User: What surface does this minibinder cover on its target, 3-hexulose-6-phosphate synthase from the TACK group?

Target: MRPILQVALDFTSLEQALRVAEAAVSGGADWLEVGTPLIKSLGISAVKLVAERFPNVTVVADMKTIDTGYLEALMAASHGARVVTVLGLASDRTIEEAADAAHEHSAKLMVDLMLVRDLRKRAEEVVTLGADYVLLHVGKDLQKDGLTPLAWLREIVDCVEVPVAVAGGLSALTAPMAVKAGAKIIVVGGAISGAPDPEKTTREIRKAIDSVV

Starting binder: GFTDEEIDEMLDIIEDAAKQAAEGIKVKDMIDAARWIMGLADDDDDELEEFLELAEEEDDDDDDDDDDDDFDARMEKIGDKFQALIDKVKKKR

The two are predicted to dock like this:
Amino acid sequence: MRPILQVALDFTSLEQALRVAEAAVSGGADWLEVGTPLIKSLGISAVKLVAERFPNVTVVADMKTIDTGYLEALMAASHGARVVTVLGLASDRTIEEAADAAHEHSAKLMVDLMLVRDLRKRAEEVVTLGADYVLLHVGKDLQKDGLTPLAWLREIVDCVEVPVAVAGGLSALTAPMAVKAGAKIIVVGGAISGAPDPEKTTREIRKAIDSVV
Amino acid sequence: GFTDEEIDEMLDIIEDAAKQAAEGIKVKDMIDAARWIMGLADDDDDELEEFLELAEEEDDDDDDDDDDDDFDARMEKIGDKFQALIDKVKKKR
């Protein structure tokens, strides 16, 4: 089964985000993620603008919701997101309500486990609360401390029945390892957005992750 | 954890990816990969520390890389140390 390549658009400028998004799609991205900084910079309209520009691509709204789960998931789905994120640190009620809103509006819920301390327990819990995907995520700031998601990836893949996404420090070098460890959704941001040729880099990552399935 | 066979296979995959993707790879990508490789080995190693110090000096260069010859030499050295990390993990078992 072909892994999903999700490209994170972690810009504050819509123009930069759309330029990289076009290159990423041409290079083989399956999903485009409207990153939290872009949503904070432009509001939820950033989701709509990306979804309208790329109507054949699944759009992920990286809301990182911590509260008001129904409202925020509804808002993102209504603007064209087909995947909406909520934090695993959010309350059980918030996650359930985000799942309800997403499912009622033809979207799926990805639960982002960043900063969760008991990853196995929370991953199992959020699946029962309605998560369609579980995201094992080491944020950009903690990557500077040398943290990687590899240590926990196999354990999480083995304990949940939903597809596992992985984010944090992924590139053509590390994405195939994540696939081999069982990740189904490979989230890449900086390696593509910071590349001299984002389309070529996306293509290299696409080829690398396809070669190990 | 991962079995010995799974670790060998992962190391072969990242080694092949490094050979095929060299043009588009940034120093940060090499740092991230090195940390993943050493996580597989569960190893504290002077070679990893030397690699990180070398790679972090390149990453701290804040210019647009006007010095192409110097950059290429550093990238070759970084690549050599990266391969040495892979080889060491393969041999440790």

Reply: The binder's first two helices cover a largely nonpolar patch around the target's Leu150, Leu173 and Met177, bordered by Arg154, Lys180, Lys200 and glycine-rich loops. All structures and changes in binding described here are predictions, not measurements.

User: What does I14M do in the binder's first helix?

Reply: It scores level with the starting design. Ile14 touches the target's Leu173 and Met177, while methionine keeps only Met177, a loss this position seems to tolerate.

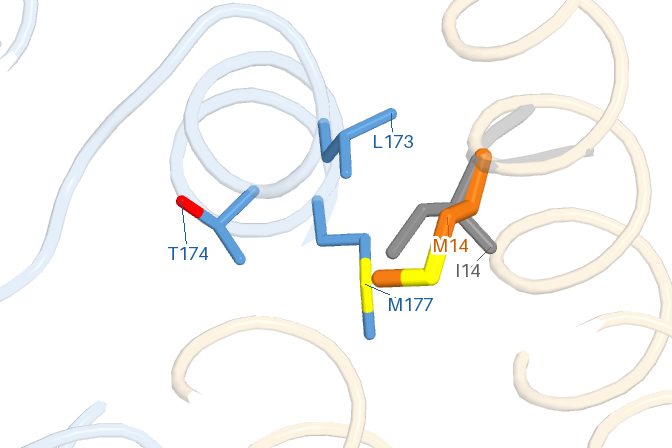
I14M near the target's Leu173 and Met177, with the old side chain gray, the new one orange and target residues blue. In every panel, a dashed line is a polar contact in that particular model; a bond that most other predictions lack is treated as absent in the text.

User: What about K28A in the second helix with I78L in the fourth?

Reply: The pair ties with the best design so far. Binder Lys28 only grazes the target's Gln143 and Gly169, and neither Ala28 nor either residue at 78 makes lasting contact. Binder Lys26 also loses its hydrogen bond to the target's Gly194 backbone, at no evident cost.

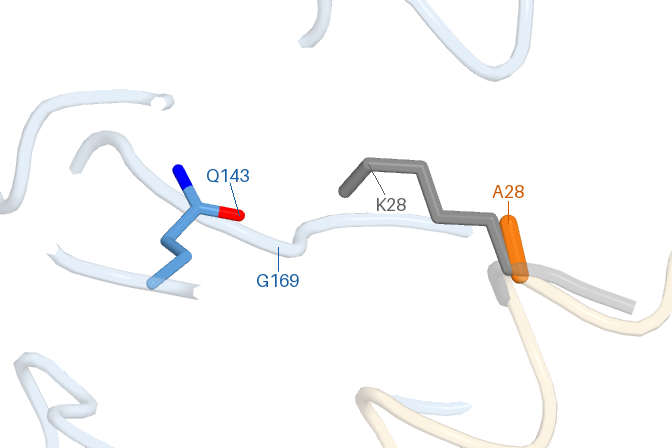
K28A beside the target's Gln143 and Gly169.

User: And F2Q in the opening loop with E9R in the first helix?

Reply: This scores far below the best design so far, and the binder can no longer be placed reliably. Its Phe2 normally rests against the target's Leu150, Arg154 and Ala181, and its Glu9 forms a salt bridge with Lys180. Losing the ring or bringing like charges together could each be responsible.

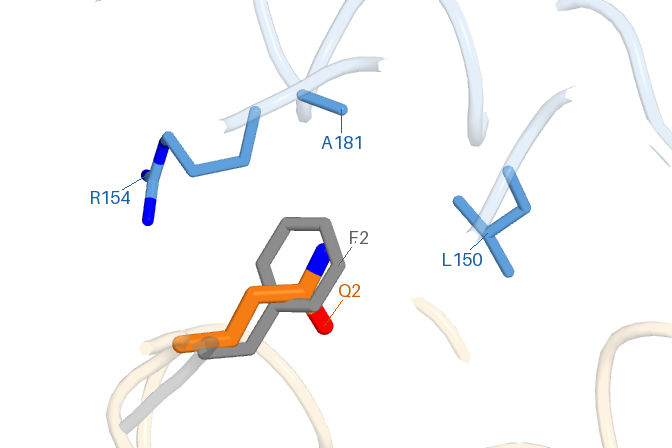
F2Q laid onto the earlier design's pose, near the target's Leu150, Arg154 and Ala181.

User: How does D29N fare in the second helix?

Reply: It falls far below the best design so far, leaving the binding position uncertain. Binder Asp29 lies against the target's Ser171. Asparagine is similar in size but neutral, which suggests that the carboxylate matters.

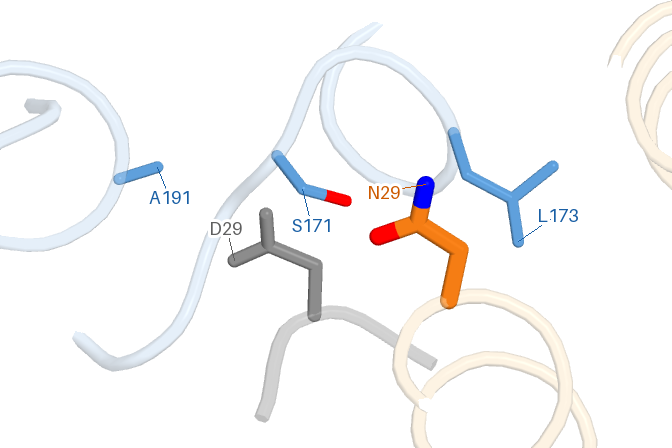
D29N near the target's Ser171, Leu173 and Ala191.

User: What happens with R35N, further along that helix?

Reply: It scores about the same. Asparagine touches the target's Gly146 as arginine does, so length and positive charge seem unnecessary here. Binder Met10 also gains contact with the target's Met177.

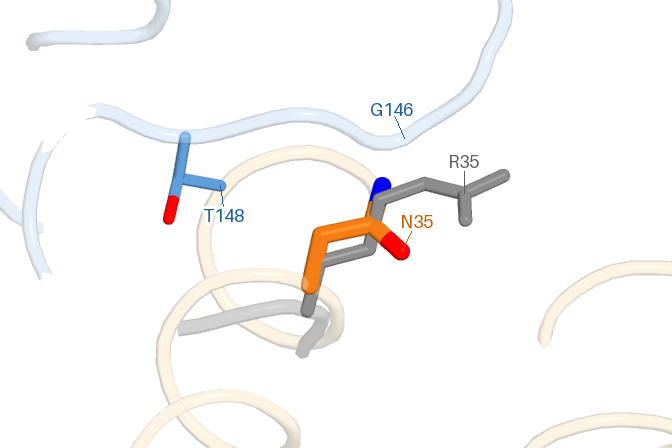
R35N beside the target's Gly146 and Thr148.

User: What if I14M comes with K88R in the fourth helix?

Reply: The result is even with the best design so far. Binder Met14 again gives up the target's Leu173 and keeps Met177, which binder Met10 also reaches. Neither residue at 88 engages the target.

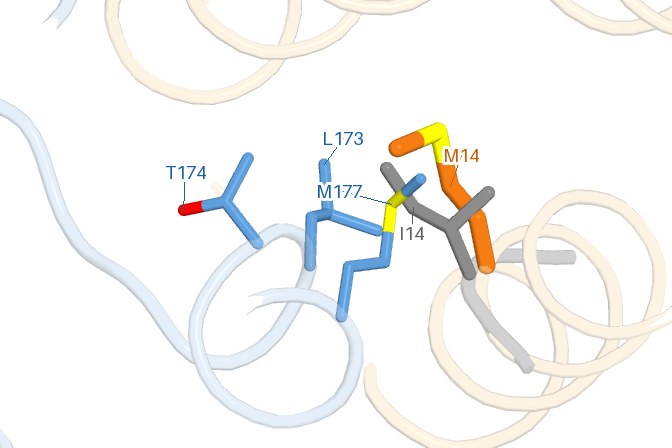
I14M near the target's Leu173, Thr174 and Met177.

User: And G1K, at the start of the binder?

Reply: It scores neither above nor below the best design so far. Gly1 merely brushes the target's Arg154, and lysine finds no stable partner.

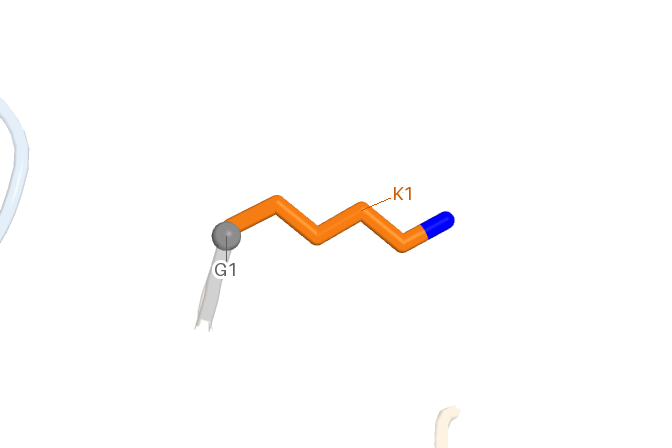
G1K, with no target residue close enough to be drawn.

User: What about K26R, in the loop after the first helix, with I78L?

Reply: This scores above the starting design and becomes the best design so far, so both changes carry forward. Binder Lys26 hydrogen-bonds to the target's Gly194 backbone, whereas arginine bonds to the Gly190 backbone and rests against that residue. Its broad guanidinium group may suit exposed backbone oxygens. Position 78 stays off the interface, making Arg26 the likelier contributor, though it is never tested alone.

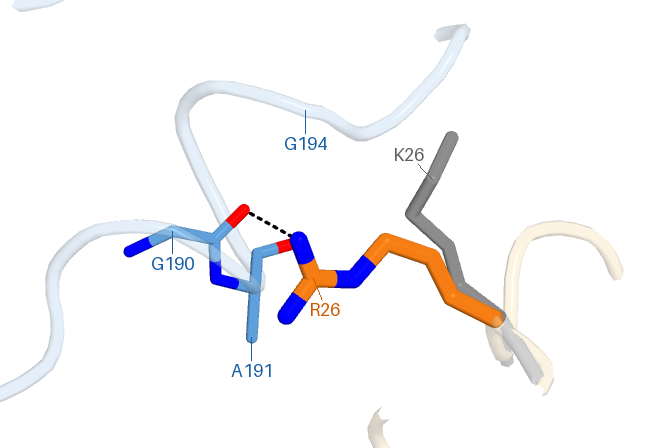
K26R near the target's Gly190, Ala191 and Gly194.

User: How does D29Y do?

Reply: It lands below the best design so far. Tyrosine keeps the target's Ser171, reaches Ala191 and hydrogen-bonds to the backbone of Gly190 and Ala191. However, binder Arg26 stops resting against Gly190, and binder Lys28 loses a hydrogen bond to the target's Gln143. The new contacts may not repay those losses and, as with asparagine, the missing charge.

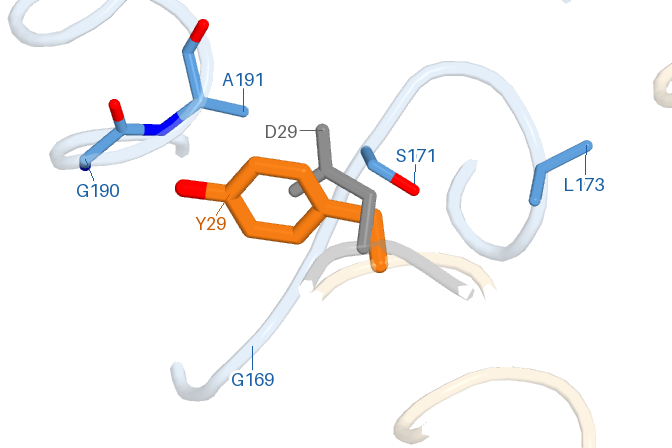
D29Y near the target's Ser171, Gly190 and Ala191.

User: What does E6P do in the first helix?

Reply: The design drops far below the best design so far. Binder Glu6 forms a salt bridge with the target's Arg154, while proline has no lasting contact, and binder Phe2 slips off the target's Leu150. Proline also lacks a backbone hydrogen-bond donor, so a disturbed helix may add to the damage.

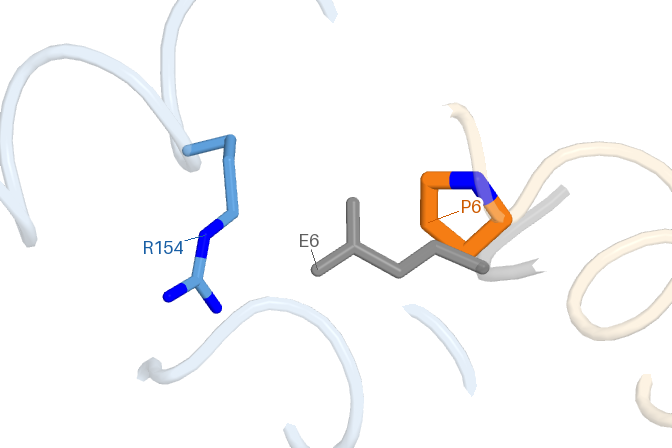
E6P beside the target's Arg154.

User: And F2Q with L40F in the second helix?

Reply: Together they score far below the best design so far. Gln2 only skims the target's Leu150, Ala151 and Arg154, replacing the ring's close fit. Phe40 loses leucine's contacts with the target's Leu150 and Met177, and binder Trp36 loses Ala178. Both changes uncover nonpolar surface, so neither can be singled out.

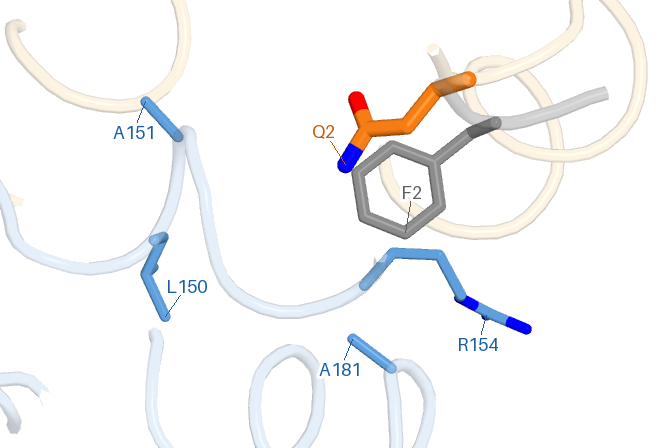
F2Q near the target's Leu150, Ala151, Arg154 and Ala181.

User: What about W36L and L40Y, both in the second helix?

Reply: That trial comes in below the best design so far. Binder Trp36 spans the target's Thr148, Pro149, Leu150, Leu170, Thr174, Met177 and Ala178, of which leucine retains only Leu150 and Met177. Tyr40, like Phe40, fails to settle on the target. Binder Arg26 gains the target's Ala191, but Phe2, Glu9 and Met10 each lose contact with part of the target. A broad ring probably fits better at 36 than at 40.

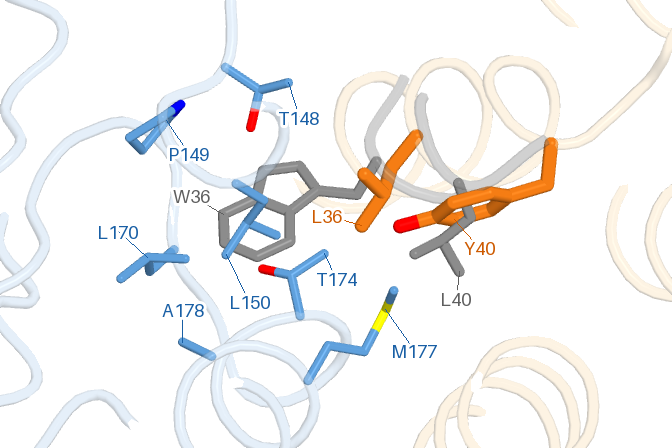
W36L and L40Y near the target's Pro149, Leu150, Leu170 and Met177.

User: How do D29A and D32K fare together in that helix?

Reply: They score far below the best design so far, with no dependable placement of the binder. The original aspartates lie against the target's Ser171 and Gly169, respectively. The result fits a preference for Asp29, but leaves the effect of Lys32 unresolved.

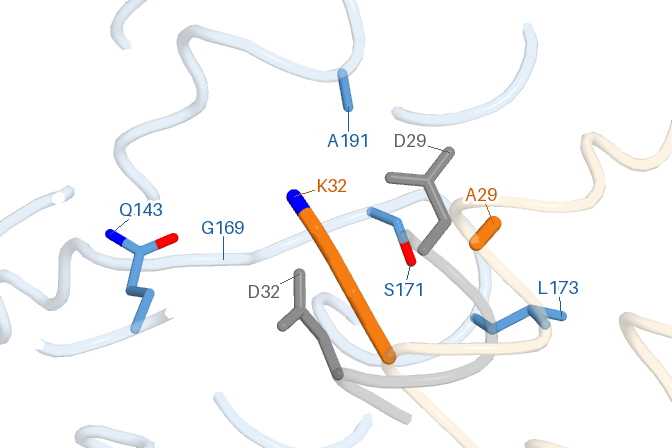
D29A and D32K near the target's Gln143, Gly169 and Ser171.

User: What comes of M10L in the first helix?

Reply: It scores above the best design so far and takes its place. Leucine keeps methionine's contacts with the target's Met177 and Lys180 but drops Ala181, and binder Glu9 no longer rests against Lys180. These contacts do not explain the gain, though leucine's lower flexibility and good helix propensity may help.

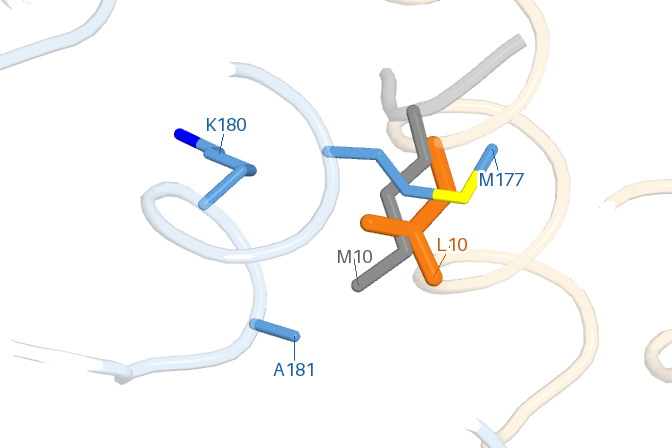
M10L beside the target's Met177, Lys180 and Ala181.

User: And L10M with I13V, a helical turn away?

Reply: The pair scores below the best design so far. Met10 still touches the target's Met177 and Lys180, but the shorter Val13 loses both, keeping only Pro176 and Val212. Binder Glu9 regains contact and a salt bridge with Lys180. Since L10M undoes a gain, valine's own cost is unclear.

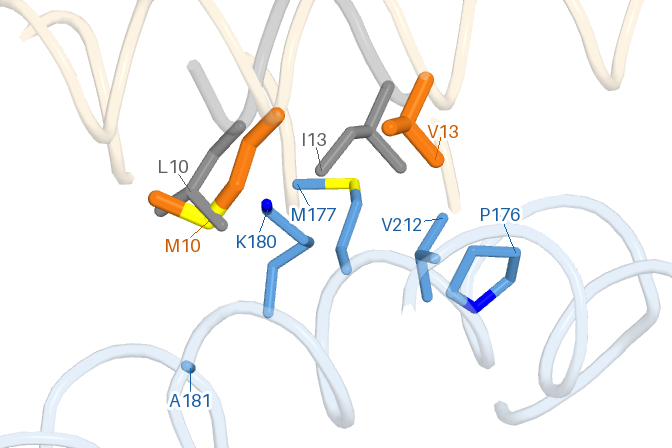
L10M and I13V near the target's Pro176, Met177, Lys180 and Val212.

User: What about A21H and G24I, at the end of the first helix?

Reply: This combination scores above the best design so far, and both changes are kept. Binder Ala21 and Gly24 only graze the target's Leu173 and Pro196, respectively. His21 instead meets the target's Ala172 and Ala208 and hydrogen-bonds to Glu204, while Ile24 lies against Lys200, Thr201 and Glu204. Covering this extra surface probably outweighs the contacts lost between binder Ala22 and Glu204 and between binder Arg26 and Gly190. The credit cannot be divided between the changes.

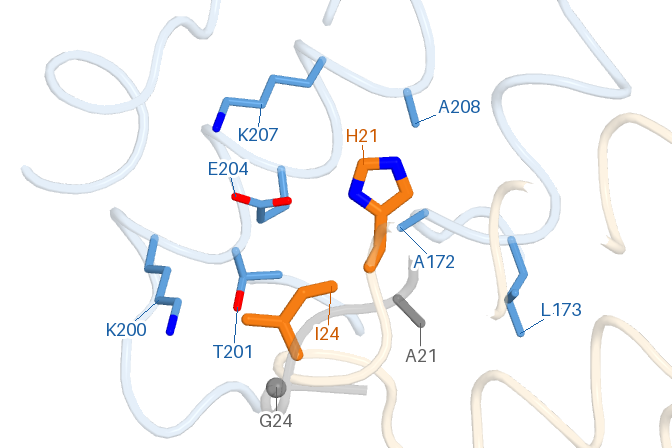
A21H and G24I near the target's Ala172, Lys200, Thr201, Glu204 and Ala208.

User: How do M30L and G39D do in the second helix?

Reply: They score on a par with the best design so far. Leu30 sits against the target's Leu173, which methionine hardly reaches, and Asp39 hydrogen-bonds to the target's Thr148, where glycine offers no contact. The added contacts bring no predicted benefit, and neither change is kept.

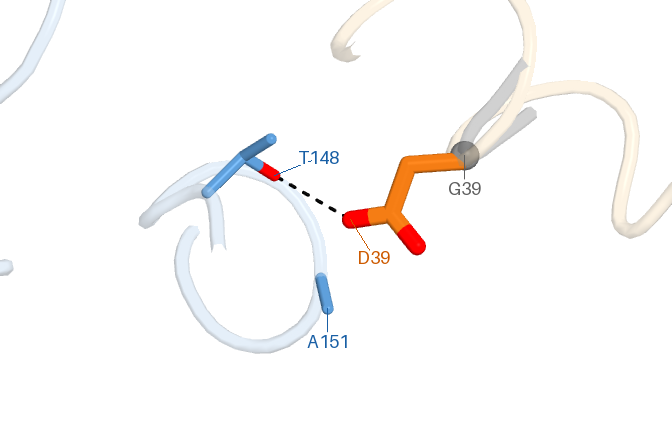
G39D near the target's Thr148 and Ala151.

User: And D45S, in the loop after the second helix, with M75R in the fourth?

Reply: The design stays level with the best design so far. Neither binder position engages the target before or after, which probably explains the tie.

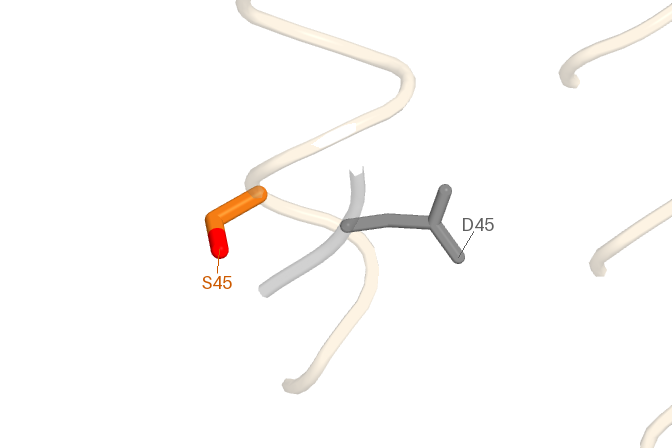
D45S, with no target residue close enough to be drawn.

User: Which design is best overall?

Reply: The one carrying M10L, A21H, G24I, K26R and I78L. It scores far above the start, and its interface is predicted with confidence.

Final binder: GFTDEEIDELLDIIEDAAKQHAEIIRVKDMIDAARWIMGLADDDDDELEEFLELAEEEDDDDDDDDDDDDFDARMEKLGDKFQALIDKVKKKR

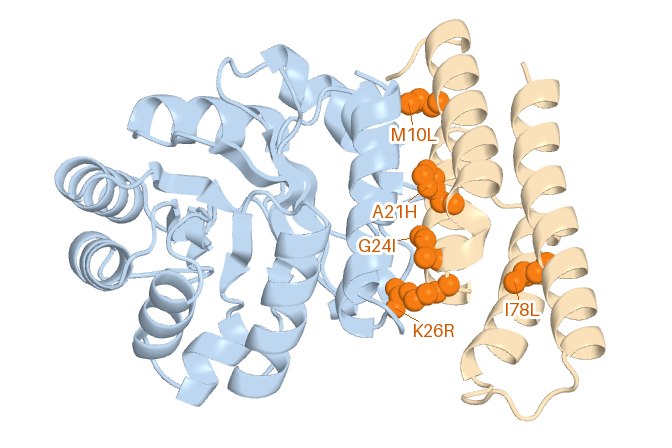
The whole final complex, with the target pale blue, the binder pale orange and side chains that differ from the start as orange spheres.

User: What does this target want from a binder?

Reply: The predictions favor nonpolar cover for the target's Leu150, Leu173 and Met177. On the binder, that means broad rings at Phe2 and Trp36, and aliphatic side chains at Leu10, Ile13, Ile14, Ile25 and Leu40. Methionine is tolerated at 14, but leucine is preferred at 10.

Around that core, they favor binder Glu6 opposite the target's Arg154, Asp29 beside Ser171, and Arg26 bonding to the Gly190 backbone. Binder His21 and Ile24 together extend the interface onto the helix bearing the target's Glu204.

They argue against proline at binder position 6 and against replacing Asp29, even with a residue that makes more contacts. On the weaker evidence of paired changes, they also discourage glutamine at 2, a smaller side chain at 36 and aromatic rings at 40.